# Reading the interface between a nanobody and D-lactate dehydrogenase

The target is D-lactate dehydrogenase from Sphingobacteriaceae, possibly a single domain of it: MRAVAYSIRSFEKEPLAKANHKKHEITLISNELGIETAEYATGKEVVIISDKDKVTLDVIEKLAALGIKFITSRSLTLEHIDEKAAALHDIKLASISVSNADSATMDAKSFYSKIANDTIHNLDYWQNTKCNGDSCTISQDCESHIIAGEFQSRIDQNPA

The starting binder is a nanobody of 121 residues: QVQLVETGGGSVQAGDSLTLSCAASERTLSDYDIGWYRQVPGKEREPVAALRAYYGITNYADSVEGRFTISRDNAKNTMYLRMSSLKPEDTAVYYCAAGNPESGDGGYQYWGQGTQVTVSS

Predicted structure:
């Protein structure tokens, strides 16, 4: 897939390059995503962001006008993204999934590699779903890699 | 030079709460990964909790998840480990650690001297 990654720090570059294995065409930029920088997504299908990028309605509308179909965030939650605006424009959202046990026992290098691998897994999932009109070719259960079409699931309980 | 100094250790009873503090000298920790480790005599130092500099992620060992909370106060340049529902198994020397992810070594470069936590039945 063709992607642009915003808010990239120097320590993220090598882990992302290793996880990607040249599968996707990923442009890395240090700029935060905003109205002025959304144009860097021109010609891309996927936008990769961090928890520090605020994706407001006007940013969503600009990304949609550029033909962006997917946003994945290097974060556990999507609270920084206007999820309703994304749904209105048929933009699919994903976060990363990190087990607390795995993360607490990792050194920093292993942790950043895990983040990169989860990010690329989201791109792989969307590529496999998109590129195969008949079926997924990796395993017959591509949907088992649940990236909520619009939302990360935490829907089950509503504690007070 | 960054120096880390733990405080707040002591002896408590099972079920009690205790908050450890780790003050950093001269340098803000806002861009650092921070962590708490513990060591029982005769055993290797083990990770307890981590607060990553980026991505908004905190991590806990399974043995402390739901009981311990890592946090930081950037204005005071201090990090904390709030420990609740303490068990005798939590008895250890606790160390704070800090590491800059922009460094090339991938680890924690700065360590405190440790503070003893003892939990009696």
């Amino acid at each position: 897939m063709r992607a642009v990654a915003y808010s990239i720090r120097s320590f993220e570059k090598e882990p992302l390059a290793k996880a990607n294995h040249k599968k996707h065409e990923i442009t890395l930029i240090s700029n935060e995503l905003g109205i002025e920088t959304a144009e860097y997504a021109t010609g891309k299908e996927v936008v990769i962001i961090s928890d520090k990028d605020k994706v407001t309605l006007d940013v969503i509308e600009k990304l949609a006008a550029l033909g962006i179909k997917f946003i994945t965030s290097r974060s556990l939650t999507l609270e920084h993204i206007d999820e309703k605006a994304a749904a209105l424009h048929d933009i699919k959202l994903a976060s990363i999934s990190v087990s607390n046990a795995d993360s607490a026992t990792m050194d920093a290098k292993s942790f950043y590699s895990k983040i990169a691998n989860d990010t690329i897994h989201n791109l792989d999932y969307w590529q496999n779903t998109k590129c195969n009109g008949d079926s997924c070719t990796i395993s017959q259960d591509c949907e088992s890699h649940i990236i909520a079409g619009e939302f990360q699931s935490r829907i089950d309980q509503n504690p007070a | 030079q960054v120096q880390l100094v733990e405080t707040g250790g002591g002896s408590v009873q099972a079920g009690d709460s205790l908050t450890l503090s780790c003050a950093a000298s001269e340098r803000t920790l806002s861009d650092y990964d921070i962590g708490w480790y513990r060591q029982v005599p005769g055993k290797e130092r083990e990770p307890v909790a981590a607060l990553r500099a980026y991505y908004g992620i905190t991590n806990y060992a399974d043995s402390v998840e739901g009981r311990f909370t890592i946090s930081r106060d950037n204005a005071k340049n201090t990090m904390y480990l709030r420990m609740s529902s303490l068990k005798p198994e939590d008895t250890a020397v606790y160390y704070c650690a800090a590491g800059n992810p922009e460094s090339g070594d991938g680890g924690y470069q700065y360590w405190g001297q440790g503070t003893q936590v003892t939990v009696s039945s």

The site includes the target's helical residues S10, F11, E12, A108, K109, F111, Y112 and I115, along with loop residues such as S7, R9, K52, L76 and M106. At the outset, the binder's CDR2 lies across its aromatic side chains, with CDR1, CDR3 and the framework adding contacts. Numbering runs sequentially along each chain and follows no antibody scheme.

Nothing here is measured in a laboratory: every structure and every outcome is computed. Each trial alters the working design, the best so far, and substitutions always refer to the binder.

## Trial 1: R52N, Y55K, G56D

Problem: With these CDR2 substitutions, is the binder predicted to become less sticky?

Solution: Yes, far less, and the working design stays. Binder R52 starts out hydrogen bonded to the backbone of target M106 and resting on F111. Binder Y55 hydrogen bonds to target E12 and lies against R74, F111, Y112 and I115, while binder G56 only grazes target D51. The variant has no reliable pose, so we cannot inspect its contacts or single out a cause.

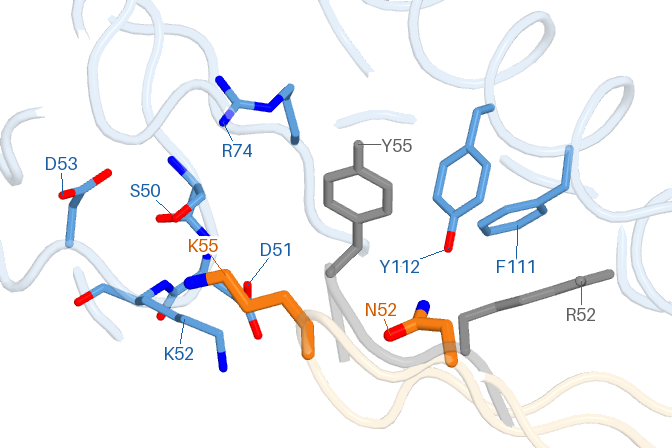
Y55K and R52N are laid onto the earlier pose near target D51, R74, F111 and Y112, with old side chains gray, new ones orange and target residues blue. Dashes in these pictures mark polar contacts in a single prediction; the text follows the consensus of the predictions, so the two can differ.

## Trial 2: R52I, G99R, G106Y

Problem: Is predicted binding gained or reduced when CDR2 and CDR3 change together in this way?

Solution: Gained, and all three substitutions carry forward. Binder I52 gives up arginine's hydrogen bond but presses against target F111 and Y112. The new R99 reaches target A108, and Y106 trades glycine's backbone hydrogen bonds for packing against target A108, K109 and Y112. Binder Y54 also shifts its hydrogen bonding from target R9 to S7 and K52. Broader nonpolar contact plausibly helps, though the credit belongs to the set.

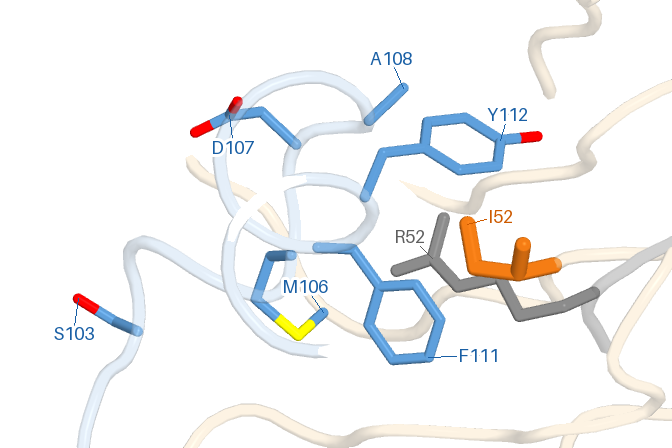
R52I is shown with target M106, A108, F111 and Y112.

## Trial 3: Y55R, Y108I

Problem: What net effect on binding do we expect from altering the working design at CDR2 position 55 and CDR3 position 108?

Solution: A large predicted loss, so neither is kept. Binder Y108 has no lasting target contact, whereas Y55 bonds to target E12 and nestles against Y112 and I115. Suspicion therefore falls on losing Y55, but the variant cannot be placed with confidence and the two changes are not separated.

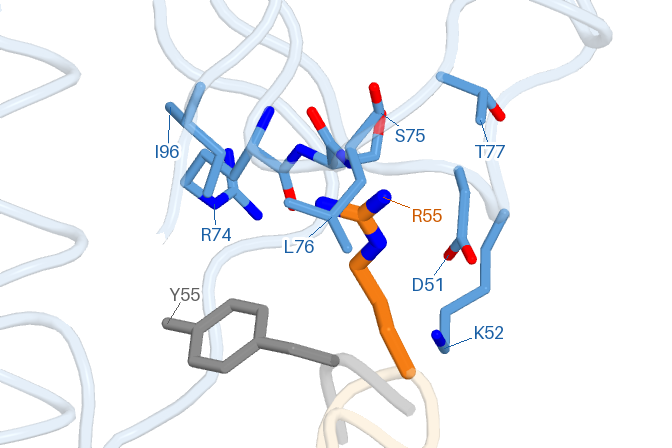
Y55R is laid onto the earlier pose near target D51, R74 and L76.

## Trial 4: A50G, Y55L, R99G

Problem: Does this combination in CDR2 and CDR3 make the modelled binder less sticky?

Solution: Yes, much less, and it is dropped. Binder L55 keeps contact with target I115 but loses E12 and Y112; leucine has neither tyrosine's reach nor its hydroxyl. Binder Y54 takes up the bond to E12 while letting go of target K52. In CDR3, both G99 and Y106 are out of touch with target A108. Position 50 merely brushes target M106 either way, so the likelier causes lie at 55 and 99.

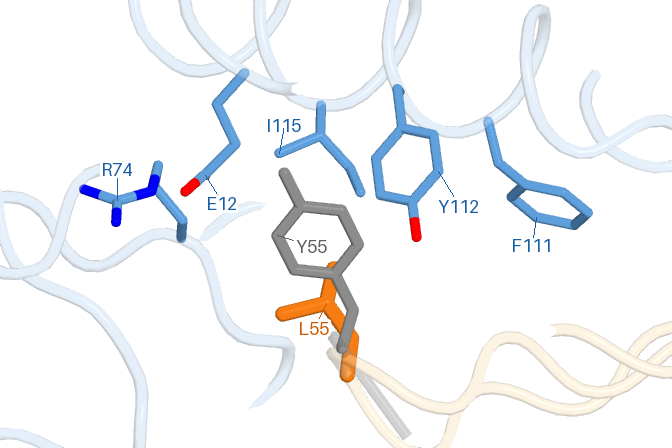
Y55L is shown with target E12, F111, Y112 and I115.

## Trial 5: Y32D

Problem: Is computed binding gained or reduced with this CDR1 substitution?

Solution: Neither; it is about the same, and Y32 stays. Neither tyrosine nor aspartate holds a steady contact with the target here, which probably explains why so sharp a chemical change matters so little.

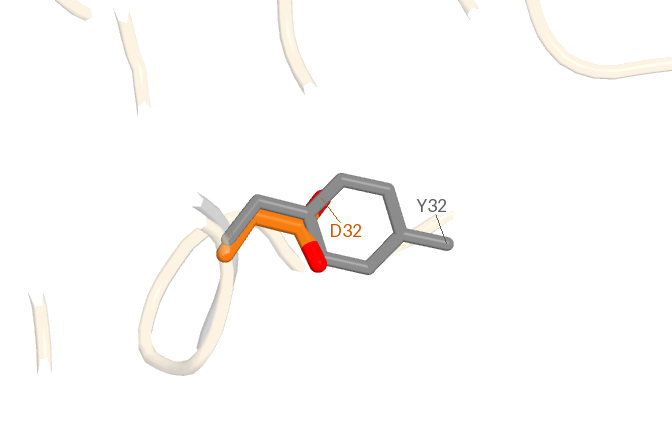
Y32D is shown with no target residue near enough to draw.

## Trial 6: A50M, I52L

Problem: What is the predicted net effect on binding of these two CDR2 substitutions?

Solution: A net gain, and both join the working design. Where alanine scarcely reaches target M106, binder M50 lies against M106, D107 and F111. Binder L52 keeps target F111 but loses Y112, and binder I57 slips off F111. The long, flexible methionine may fill space that alanine leaves empty, although it is not tested alone.

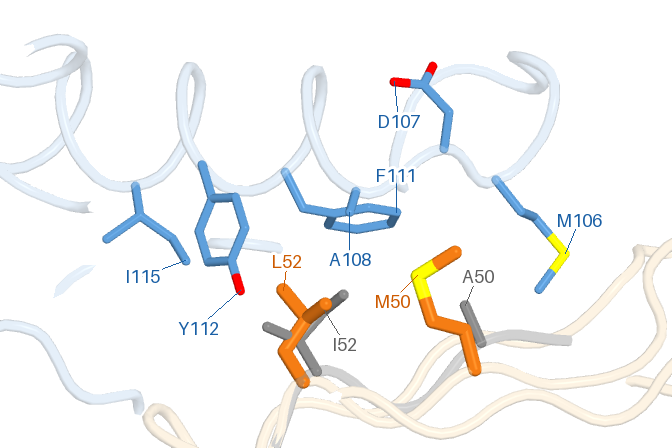
I52L and A50M are shown with target M106, D107, F111 and Y112.

## Trial 7: Y54R, Y55V, E102F

Problem: Should we expect a less sticky binder when both CDR2 tyrosines and the CDR3 glutamate are replaced?

Solution: Yes, the predicted drop is steep, and nothing is kept. In the working design, binder Y54 hydrogen bonds to the backbone of target S7 and sits among R9, F11, E12 and K52. Binder E102 forms a salt bridge with target R9, which phenylalanine cannot do. With Y55 gone too and no dependable pose, the blame cannot be divided.

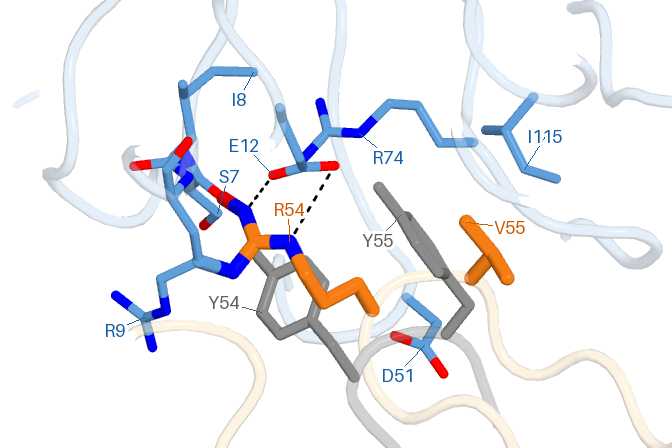
Y54R and Y55V are shown with target S7, R9, E12 and R74.

## Trial 8: Y55D

Problem: Is binding predicted to be gained or reduced with this single CDR2 substitution?

Solution: Greatly reduced, so Y55 stays. This trial isolates the residue that bonds to target E12 and packs against F11, R74, Y112 and I115. Aspartate gives no trustworthy pose. We can infer that it forfeits the ring's packing, as well as bringing a negative charge toward E12.

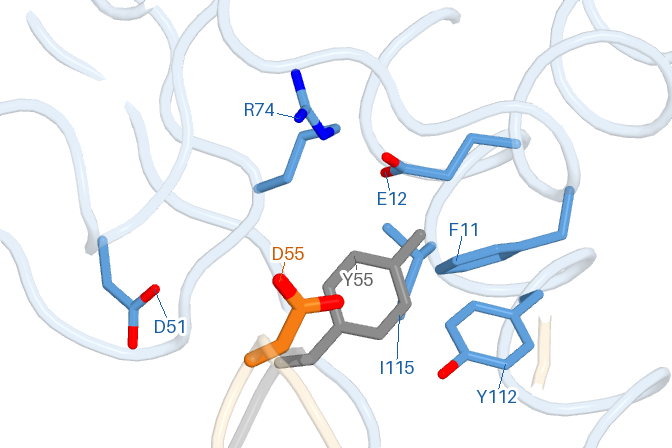
Y55D is shown with target F11, E12, Y112 and I115.

## Trial 9: Y54H, Y55F, E102W

Problem: What is the net effect on computed binding of aromatic replacements at these CDR2 and CDR3 positions?

Solution: A large net loss, and the working design stands. Binder F55 lacks the hydroxyl suited to target E12, H54 is shorter than the tyrosine that reaches target S7, and W102 cannot form a salt bridge with target R9. Rings alone seem insufficient, but without a credible pose we cannot say which loss matters most.

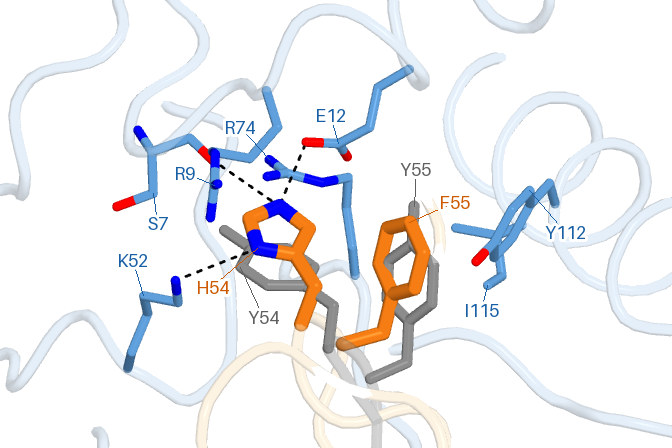
Y54H and Y55F are shown with target S7, R9, E12 and Y112.

## Trial 10: Y54S, Y55W, P101F

Problem: With these changes to CDR2 and CDR3, is the binder predicted to be less sticky?

Solution: Yes, by a wide margin, and all are discarded. Serine removes the binder ring beside target R9 and F11, while tryptophan alters the shape offered to target E12 and Y112. Replacing binder P101, which rests on target F11, may also loosen the loop. These remain conjectures, since no convincing pose emerges.

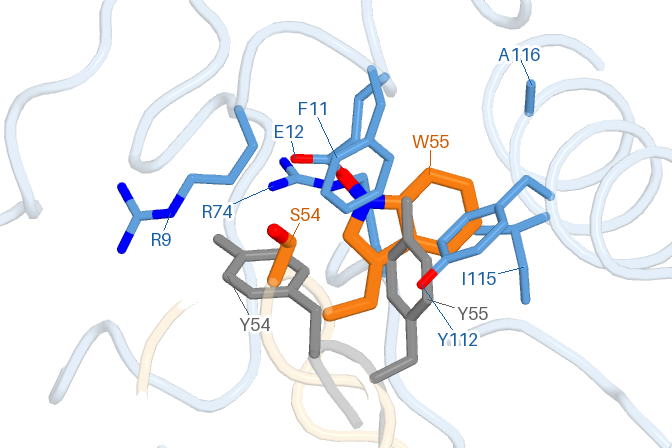
Y55W and Y54S are shown with target R9, F11, E12 and Y112.

## Trial 11: L52W

Problem: Is modelled binding gained or reduced with tryptophan at this CDR2 position?

Solution: Gained, and W52 carries forward. Binder L52 packs only against target F111, whereas W52 spreads over M106, D107, A108 and F111. Binder M50 gives up D107 and F111, while binder Y55 and I57 regain F111. The gain belongs to this one substitution, probably because the broad indole covers the patch more fully than leucine.

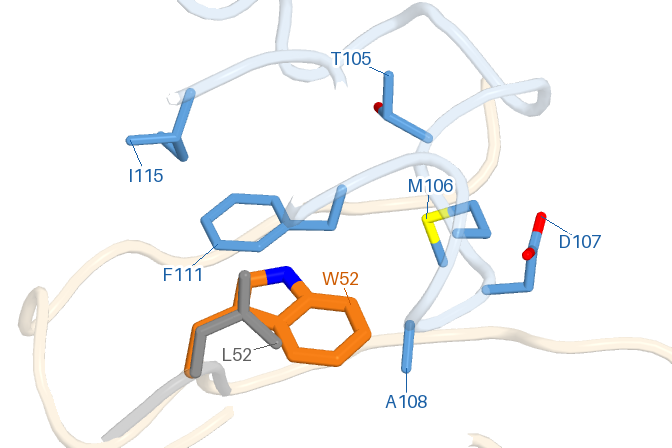
L52W is shown with target M106, D107, A108 and F111.

## Trial 12: N59S

Problem: What net effect on binding is predicted for this CDR2 substitution?

Solution: Essentially none, so N59 remains. Binder N59 only skims the target around V98, N100 and T105, while S59 hydrogen bonds to the backbone of T105. A new hydrogen bond need not pay off, perhaps because it replaces bonds to water.

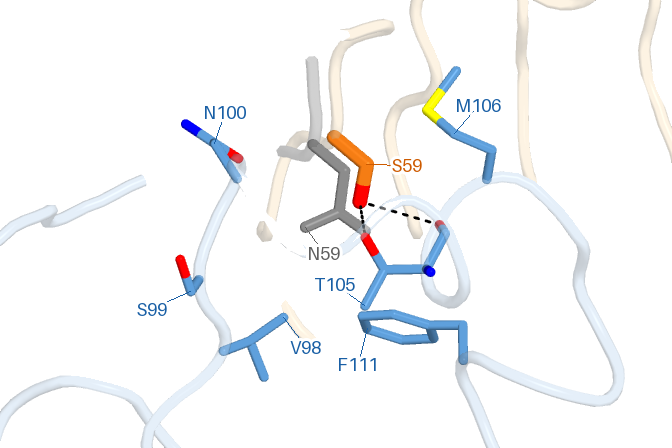
N59S is shown with target V98, N100, T105 and M106.

## Trial 13: D33W, I57T, E102W

Problem: Is the binder expected to become less sticky with one substitution in each CDR?

Solution: Yes, far less, and none is adopted. Binder D33 hydrogen bonds to target Y112, I57 lies against target L76, V98 and F111, and E102 engages target R9 and S10. The variant swaps both acids for bulky rings and makes position 57 more polar. Any of these could hurt, and the pose is too uncertain to tell.

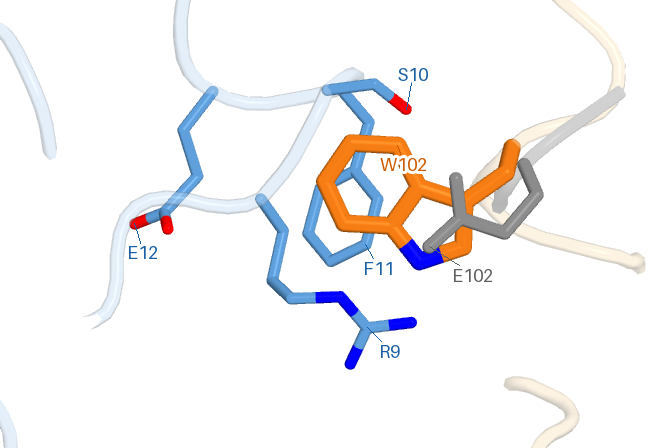
E102W is laid onto the earlier pose near target R9, S10 and F11.

## Trial 14: Y55W, R99P, E102N

Problem: Is predicted binding gained or reduced with this CDR2 and CDR3 combination?

Solution: Sharply reduced, leaving the working design unchanged. The binder again gives up Y55, its partner for target E12. Proline replaces the arginine touching target A108, and neutral N102 cannot form a salt bridge with target R9. With no secure pose, these explanations stay tentative.

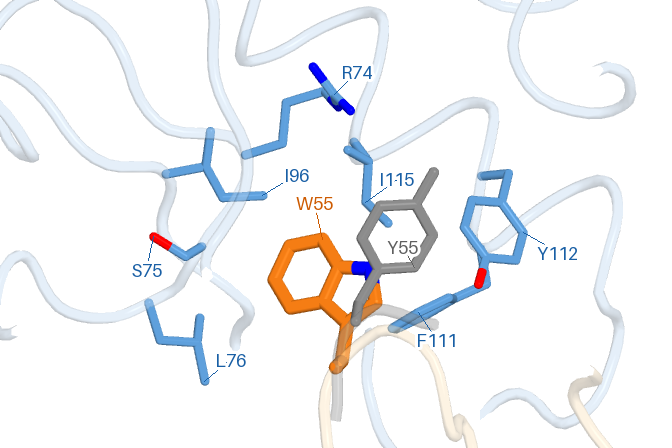
Y55W is shown with target R74, F111, Y112 and I115.

## Trial 15: W52R, R99E, P101L

Problem: What is the computed net effect on binding of restoring arginine in CDR2 while changing CDR3?

Solution: A large net loss, and the variant is set aside. Binder R52 recovers its bond to the backbone of target M106 and keeps F111, but lacks tryptophan's wider coverage. Binder E99 hardly reaches target A108, while L101 adds target Y112 to its contact with F11. The pose shifts, and binder P47 and M50 leave target M106. Lost packing there is a plausible cause, though all three changes may contribute.

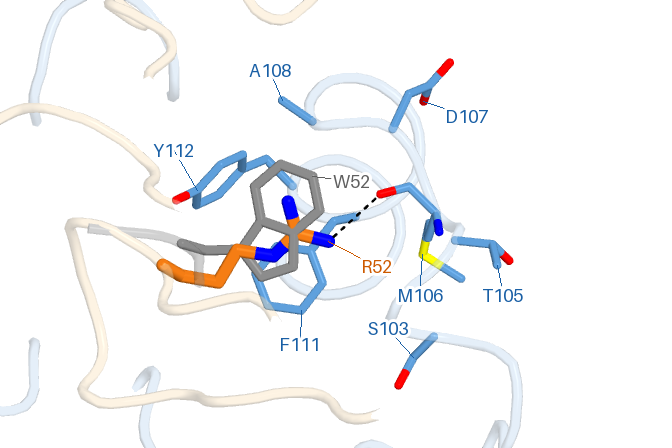
W52R is shown with target M106, D107, A108 and F111.

## What this target wants

The best design comes from trial 11 and carries A50M, R52W, G99R and G106Y. It has a confidently modelled interface and is predicted to bind far better than the start: QVQLVETGGGSVQAGDSLTLSCAASERTLSDYDIGWYRQVPGKEREPVAMLWAYYGITNYADSVEGRFTISRDNAKNTMYLRMSSLKPEDTAVYYCAARNPESGDYGYQYWGQGTQVTVSS

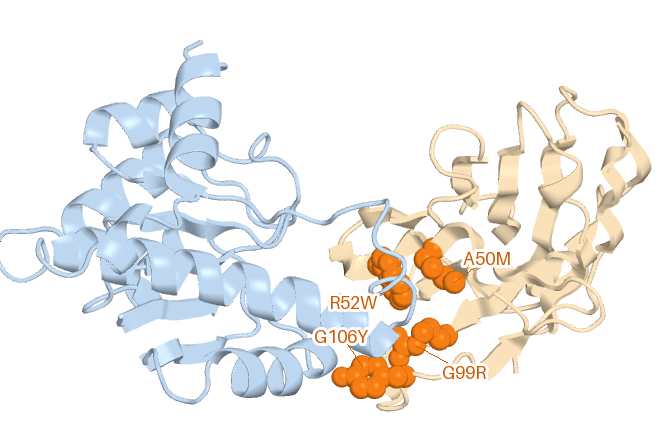
The whole final complex is shown with the target pale blue, the binder pale orange and side chains that differ from the start as orange spheres.

The predictions favor broad nonpolar coverage of target M106 through F111, best supplied by binder W52 with M50 alongside. They also favor R99 and Y106 against target A108, though these enter together and their shares are unknown.

Tyrosine is favored at binder position 55, where it both bonds to target E12 and packs against F111, Y112 and I115. Every variant replacing it fares far worse, although only aspartate is tested alone. On evidence from combined substitutions, the predictions also favor keeping binder Y54 beside target S7 and R9, acidic E102 opposite R9, D33 opposite Y112, nonpolar I57 against L76, and P101 on F11.

The changes tried at binder positions 32 and 59 make little computed difference. What the predictions discourage is stripping away the CDR2 tyrosines, trading the interface acids for bulk, or thinning the packing around target M106 and A108.